Scientist: An exposed leucine sits among arginines and glutamates on one helix of our target, the MutT protein from Micromonosporaceae, and a 75-residue minibinder is modelled against it.

The target is: MQAAGILLVRPDGSVLLQLRDDHAPTDANRWGIPGGLVNPGETPEAAARRELLEETGLVINTELTLFWTGATADKRLTAHVYCAATDASQEEIVVGEGRAMEFVPADKVASIALADNARPVLLDFVSSERFKRLAPSAMI

The starting binder is: EEEEEEEYTEEELREALREELRKLERKAKILKRLIKYASEQNPPDPFIVQMIFRTVPKIFEHGMKVIEILRRMQQ

Predicted starting complex, target first:
């Protein structure tokens, strides 16, 4: 199976994260990268855009760039993680039932409870040259 | 005689109605945003158009569920 996610970052370096449900079989109450399964006939990039829209109501007008691909920690999925900049504010998020979606400052990413499969990708991202280009006002 | 319709309490029906309204409002907000983006593009982005095609039927489904819940509340 394939999954796709998106590292969506504001100019100030805050990254959109999703709090996992209390009852999730893995990584309950941990922050992860927004995303989901790739549908039949769908590219991973299209899935990342679709999942973001379905989970937050946000539409990305800019080009998505692949940042990471590999097996998830549980080895069930091949994941494709894209990145993109956004000017969207926290108030523009149209939240679905039972899940928090928050822009988290980059300097807090290492200290919050991250999902095991998201942690290495997020830590690599916030220290990357790509992050610096997407988030020119970030305080690193 | 219609055992299916006797399975739901009035409070369960009211909660179901509130839930469908909430889902409808959420999707209406998303659809409005999608239409705004499409109207500002020339030509409209195929992804935006596809998402409109996915969203409109879901709004209709929520409306049909609201009608069914209201019908049961009139028992």
């Amino acid at each position: 199976m394939q999954a796709a996610g998106i590292l969506l970052v504001r100019p100030d370096g805050s990254v959109l994260l999703q709090l996992r449900d209390d009852h999730a079989p893995t990584d309950a109450n941990r922050w992860g990268i927004p995303g989901g399964l790739v549908n039949p006939g769908e590219t991973p990039e299209a899935a990342a855009r679709r999942e973001l829209l379905e989970e937050t109501g946000l539409v990305i007008n800019t080009e998505l760039t692949l940042f990471w691909t590999g097996a998830t920690a549980d080895k069930r999925l091949t994941a494709h993680v894209y990145c993109a900049a956004t000017d969207a504010s926290q108030e523009e998020i149209v939240v679905g039932e039972g899940r928090a979606m928050e822009f988290v400052p980059a300097d807090k990413v290492a200290s919050i409870a991250l999902a095991d499969n998201a942690r290495p990708v997020l830590l690599d991202f916030v220290s990357s040259e790509r992050f610096k280009r997407l988030a020119p006002s970030a305080m690193i | 005689e219609e055992e299916e319709e006797e399975e739901y309490t009035e409070e369960e029906l009211r909660e179901a109605l509130r839930e469908e309204l909430r889902k409808l409002e959420r999707k209406a907000k998303i659809l409005k945003r999608l239409i705004k983006y499409a109207s500002e593009q020339n030509p409209p982005d195929p992804f935006i158009v596809q998402m409109i095609f996915r969203t409109v039927p879901k709004i209709f489904e929520h409306g049909m569920k609201v009608i069914e819940i209201l019908r049961r509340m009139q028992q």

Colleague: That is target Leu53. All structures and outcomes here are unverified predictions from a model, not measurements. Each step changes the incumbent, the best binder so far.

Scientist: On the binder's first helix, Arg26 hydrogen-bonds to the backbone of target Glu54, Glu55, Val94 and Val95, Lys29 rests on target Val94, and Leu34 on target Leu53. What are Arg26 to Ala, Lys29 to Tyr and Leu34 to Asn likely to do to binding?

Colleague: Likely diminish it greatly, leaving no reliable pose. Alanine cannot make those hydrogen bonds, and polar asparagine probably suits a leucine neighbour poorly, but the effects are inseparable.

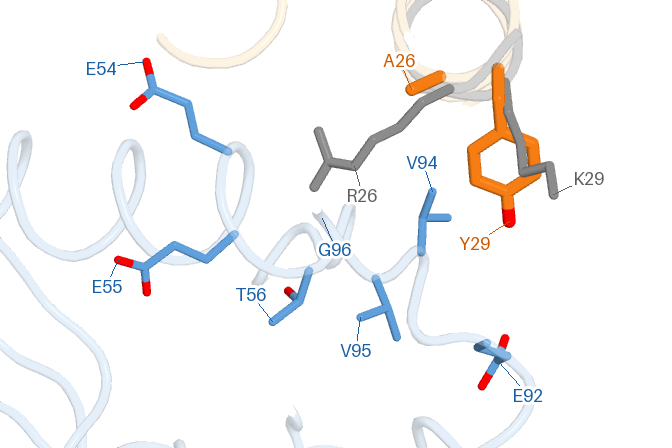
Arg26 to Ala and Lys29 to Tyr near target Glu54, Glu55 and Val94, with old side chains gray, new ones orange and target residues blue. Dashes in these pictures mark polar contacts in a single prediction; the text counts only contacts that most of the models share.

Scientist: Binder Arg22 forms a salt bridge with target Glu97, and binder Arg33 hydrogen-bonds to the backbone of target Gly57 and Glu92. What happens with Arg22 to Thr and Arg33 to Lys?

Colleague: Predicted binding decreases, and the placement becomes uncertain. Threonine gives up the salt bridge, while lysine keeps a charge but lacks arginine's broad, forked tip for bridging backbone oxygens. Either could matter.

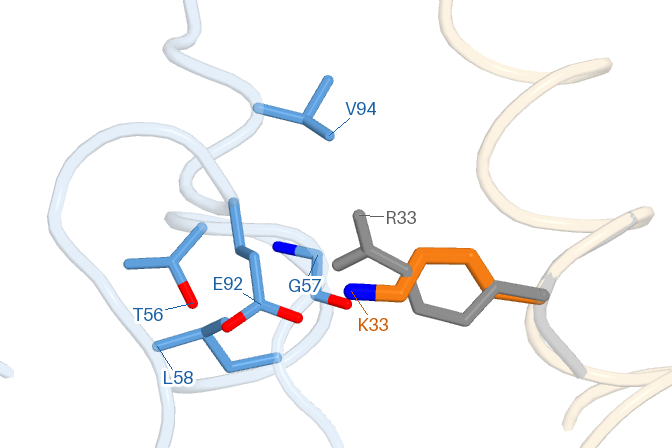
Arg33 to Lys beside target Gly57 and Glu92.

Scientist: Binder Glu19 grazes target Glu97, and Met51, on the binder's second helix, lies against target Arg50 and Leu53. Would you expect Glu19 to Gln, Arg26 to Lys and Met51 to Lys to loosen the hold?

Colleague: Yes, it is predicted to loosen sharply, with no convincing arrangement. Lys26 may not reproduce arginine's backbone bonds, and Lys51 would bring positive charge near target Arg50.

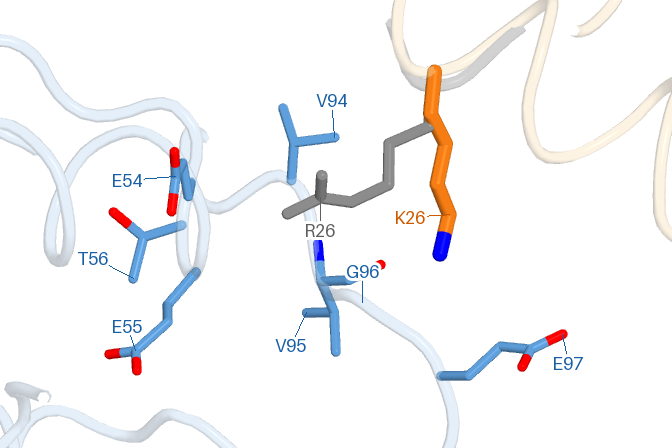
Arg26 to Lys near target Glu54, Glu55, Val94 and Val95.

Scientist: Binder Phe47 leans on target Arg49 and Arg50. Against the incumbent, do Arg26 to Thr and Phe47 to Met improve binding?

Colleague: No, computed binding declines steeply, and no dependable pose emerges. Threonine is probably too short for Arg26's bonds, and methionine lacks a flat ring to lay against arginines.

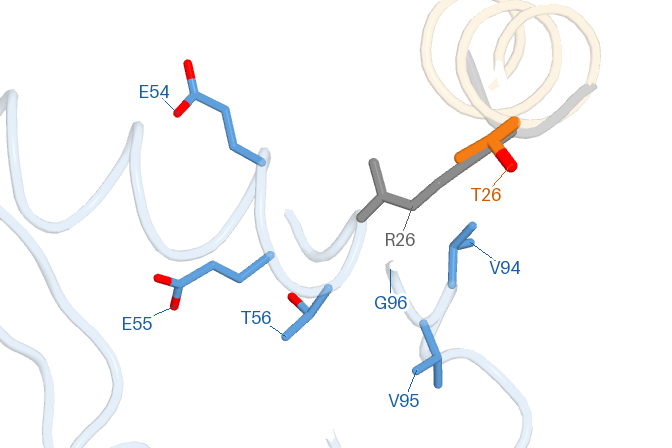
Arg26 to Thr facing target Glu54, Glu55, Val94 and Val95.

Scientist: Next come Glu19 to Gln and Arg22 to Tyr, both by target Glu97, with Phe47 to Leu by the target's arginines. Affinity-enhancing or affinity-reducing?

Colleague: Expected to be strongly reducing, without a settled pose. Both replacements of Phe47 accompany large losses, so its ring may matter, though neither comes alone.

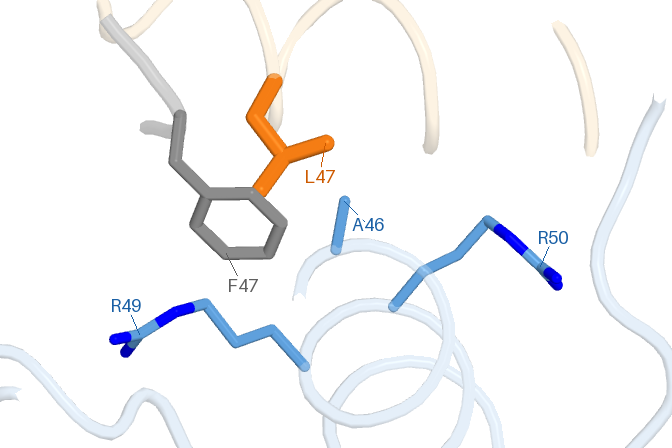
Phe47 to Leu beside target Ala46, Arg49 and Arg50.

Scientist: Binder Tyr37 covers target Val59, and binder Lys58 just brushes target Glu54. What are Tyr37 to Phe and Lys58 to Thr likely to do, alongside Arg33 to Leu at the backbone-bonding position?

Colleague: Likely diminish binding greatly, with the binder's location left unclear. Phenylalanine keeps the ring, so I suspect Leu33, whose side chain cannot hydrogen-bond.

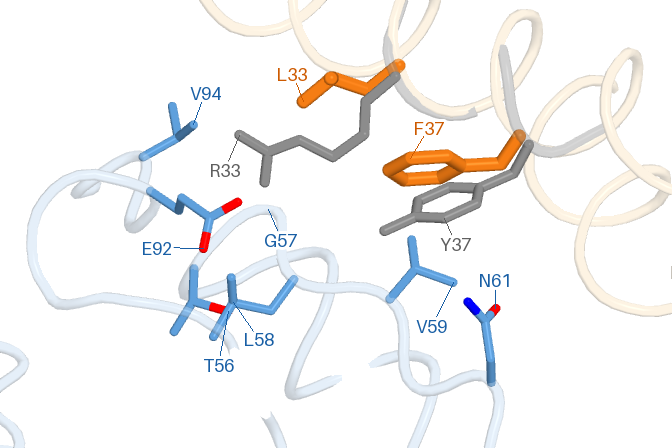
Arg33 to Leu and Tyr37 to Phe near target Gly57, Val59 and Glu92.

Scientist: Suppose we take Arg22 to Thr at the salt bridge, Tyr37 to Leu over target Val59, and Phe60 to Tyr, which starts without a lasting contact. What happens?

Colleague: Predicted binding stays about level, and the incumbent remains. Leu37 still covers target Val59, while Thr22 and Tyr60 make no persistent contact. Binder Arg26 loses its bonds to target Glu54 and Glu55 and its contact with Gly96. The salt bridge looks dispensable, which points to Lys33 as the earlier trouble.

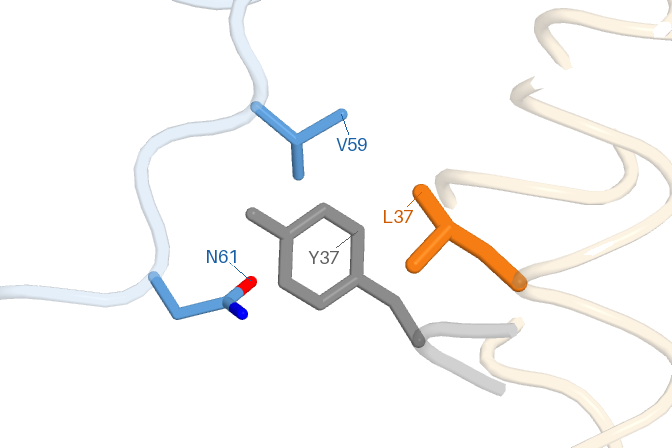
Tyr37 to Leu beside target Val59 and Asn61.

Scientist: Would Glu19 to Asp, Arg33 to Val and Leu34 to Glu loosen the hold? The old residues lie by target Glu97, Gly57 and Leu53, respectively.

Colleague: Yes, considerably in the model, which cannot place the binder reliably. Valine forfeits Arg33's hydrogen bonds, and glutamate would press a charge against target Leu53. Both are plausible causes.

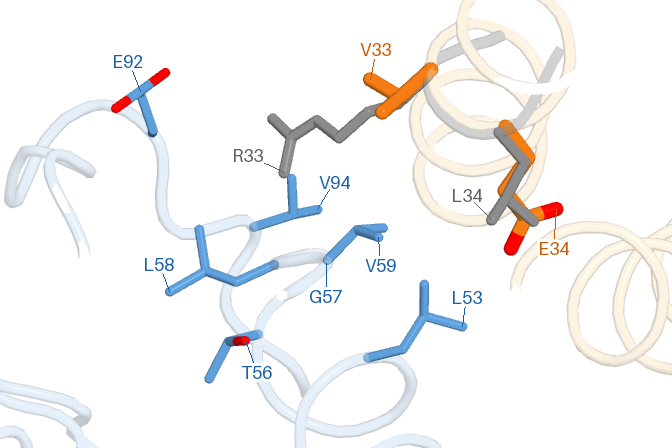
Arg33 to Val and Leu34 to Glu near target Leu53, Gly57 and Glu92.

Scientist: Binder Leu34 touches target Leu53, while binder Gln50 has no regular partner. Do Leu34 to Ala and Gln50 to Arg improve on the incumbent?

Colleague: Yes, predicted binding improves, and this becomes the incumbent. Ala34 only skims target Leu53, and the new Arg50 has no stable contact. The binder shifts: Tyr37 reaches target Leu53, Phe47 reaches target Asn39, and Asp45 nears target Glu42. Binder Arg26 loses contacts with target Glu54, Glu55 and Gly96. A smaller, still nonpolar residue may let the helix reseat, but neither change is isolated.

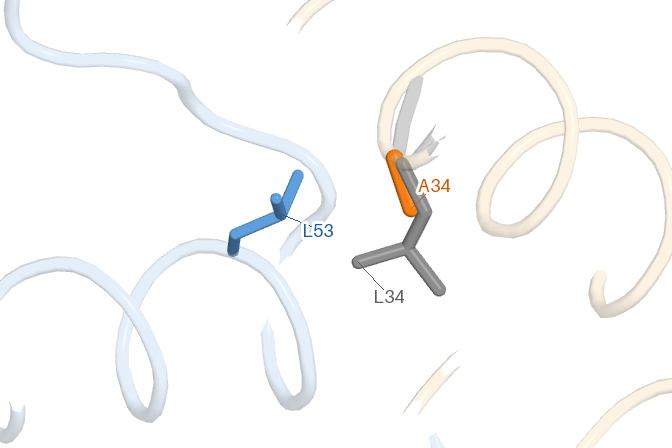
Leu34 to Ala beside target Leu53.

Scientist: Binder Arg26 now lies on target Val94 and Val95, bonding to the latter's backbone, and binder Met51 on target Leu53 and Glu54. Are Arg26 to Ile and Met51 to Tyr enhancing or reducing?

Colleague: Expected to be reducing. Ile26 touches target Gly96 instead, and Tyr51 keeps methionine's partners. As the pose moves, binder Ile30 gains target Leu53 and Gly57, but Tyr37 leaves Leu53, and Phe47 trades target Asn39 for Arg49. Lost hydrogen bonding or tyrosine's bulk could be responsible.

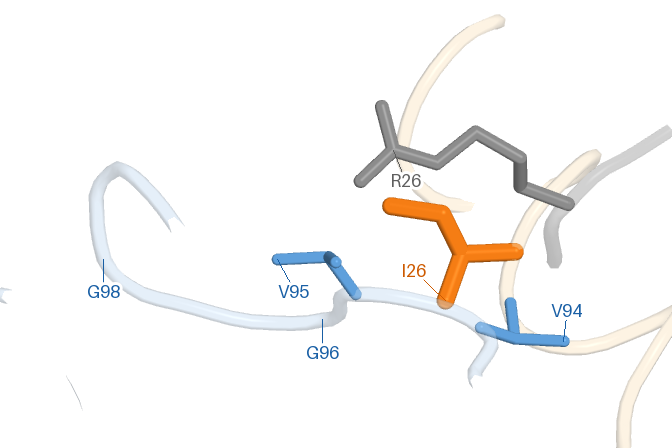
Arg26 to Ile near target Val94, Val95 and Gly96.

Scientist: Asp45, in a binder loop, sits near like-charged target Glu42. Binder Arg54 pairs with target Glu54 but lies close to target Arg50. What are Asp45 to Gln and Arg54 to His likely to do, with Arg33 to Lys at its backbone bonds?

Colleague: Likely diminish binding greatly, and no trustworthy pose survives. Removing like-charge pairs should help in principle, so Lys33 is again suspect, although a salt bridge goes too.

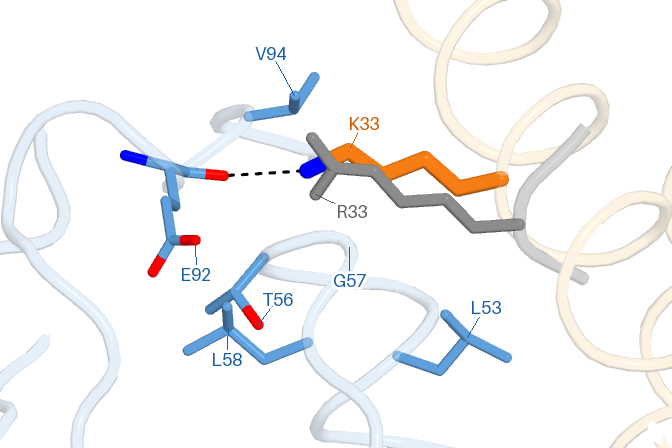
Arg33 to Lys near target Thr56, Gly57 and Glu92.

Scientist: What happens with Arg54 to Gly, at that position between opposite charges, and Thr55 to Leu, where threonine has no lasting target contact?

Colleague: Predicted binding increases, giving a new incumbent. Neither new residue touches the target consistently. Relief of repulsion from target Arg50 may outweigh the lost salt bridge, or leucine may steady the helix. The contacts don't settle it.

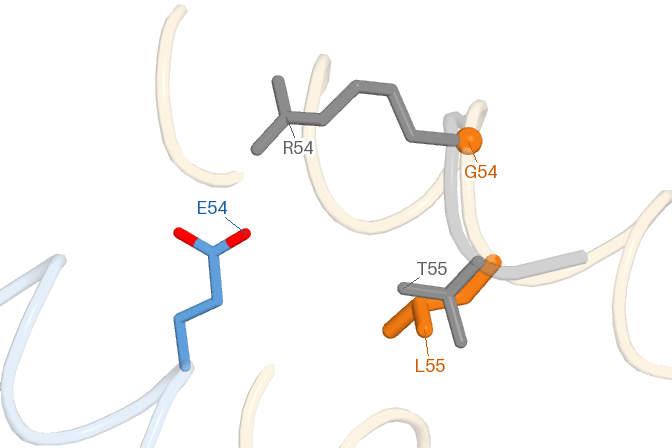
Arg54 to Gly and Thr55 to Leu near target Glu54.

Scientist: Binder Arg33 still bonds to target Gly57 and Glu92, while binder Lys36 has no steady partner. Would swapping them, Arg33 to Lys and Lys36 to Arg, loosen the hold?

Colleague: Yes, the modelled hold loosens drastically, and the pose becomes doubtful. Net charge is unchanged, so arginine's shape at position 33 probably counts.

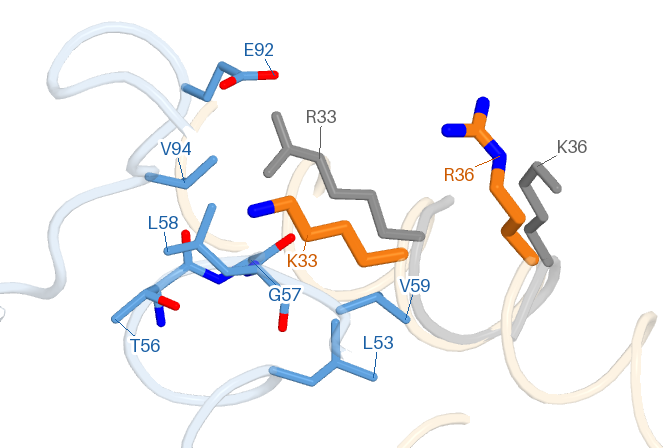
Arg33 to Lys and Lys36 to Arg near target Gly57, Val59 and Glu92.

Scientist: Binder Glu19 is now clear of the target, and Met51 still meets target Leu53 and Glu54. Do Glu19 to His, Arg33 to Lys and Met51 to Ala improve binding?

Colleague: No, predicted binding falls far below the incumbent's, with no credible placement. Lys33 fits the earlier pattern, which leaves alanine's effect hard to read.

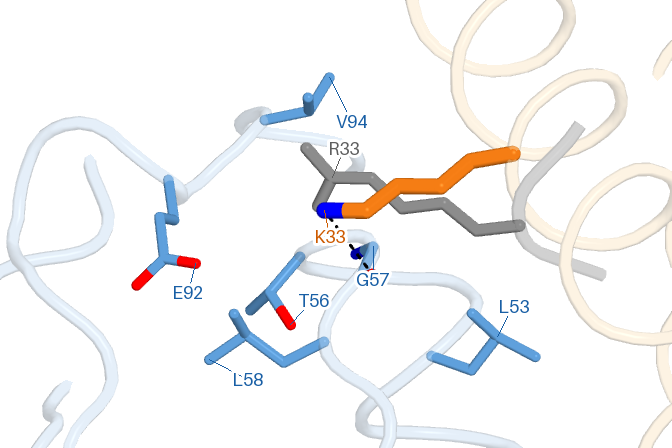
Arg33 to Lys by target Leu53, Gly57 and Glu92.

Scientist: Binder Glu20 makes no sustained contact. Is Glu20 to His, with Met51 to Ala over target Leu53 and Glu54, enhancing or reducing?

Colleague: Expected to be strongly reducing, again without a clear pose. Alanine offers less packing surface, but histidine could also disturb the binder's first helix.

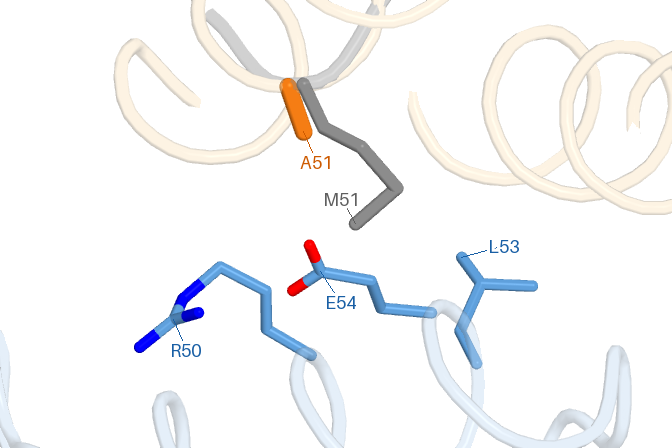
Met51 to Ala near target Arg50, Leu53 and Glu54.

Scientist: Binder Glu3, in a loop, has no regular partner, and Lys29 rests on target Val94. What are Glu3 to Gly and Lys29 to Ile likely to do, with Met51 to Ala over target Leu53?

Colleague: Likely enhance binding, and this becomes the incumbent. Gly3 stays uninvolved, Ile29 packs against target Val94, and Ala51 keeps target Leu53. The binder resettles: Lys27 bonds to target Gly96's backbone, and Ile30 gains target Leu53 and Thr56. Binder Arg26 loses its bond to target Val95, Arg33 its packing on target Gly57, and Tyr37 its touch on target Leu53. Isoleucine plausibly suits valine better than lysine does, though no change earns sole credit. Ala51's effect evidently depends on its companions.

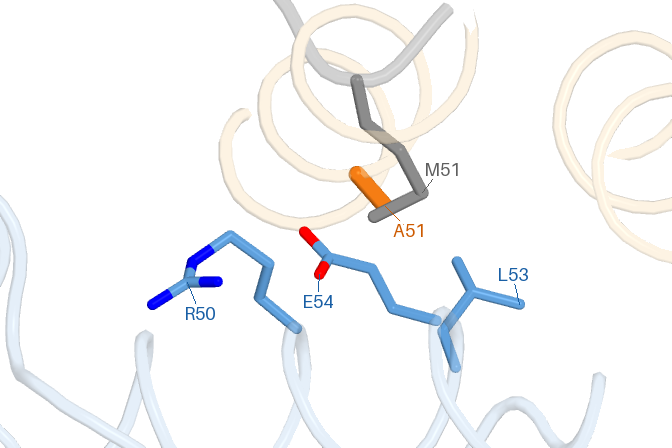
Met51 to Ala beside target Leu53 and Glu54.

Scientist: Which design is best overall?

Colleague: This one, predicted to bind far better than the start, with a confident interface. It carries Glu3 to Gly, Lys29 to Ile, Leu34 to Ala, Gln50 to Arg, Met51 to Ala, Arg54 to Gly and Thr55 to Leu.

Its sequence is: EEGEEEEYTEEELREALREELRKLERKAIILKRAIKYASEQNPPDPFIVRAIFGLVPKIFEHGMKVIEILRRMQQ

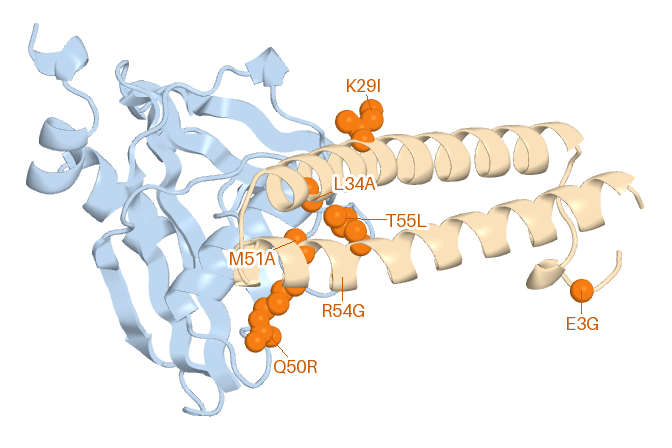
The final complex, with the target pale blue, the binder pale orange and changed side chains as orange spheres.

Scientist: So what does this target want from a binder?

Colleague: The predictions favor a nonpolar centre, with binder Ile30, Ile48 and Ala51 around target Leu53, Ile29 on target Val94, and tyrosine or leucine at 37 over target Val59. They favor keeping binder Phe47 against target Arg49 and Arg50, Arg26 along target Val94 and Val95, and especially Arg33 bonded to target Glu92's backbone.

Around the rim, binder Lys27 bonds to target Gly96, binder Arg50 to the backbone of target Pro40 and Gly41, and binder Lys58 pairs with target Glu97. Binder position 34 appears to suit a small nonpolar residue, and 54 can do without its charge.

The predictions disfavor replacing binder Arg26, Arg33 or Phe47, even lysine for arginine, and putting polar or charged residues at 34 or lysine at 51. Each preference is an inference from changes made in combination.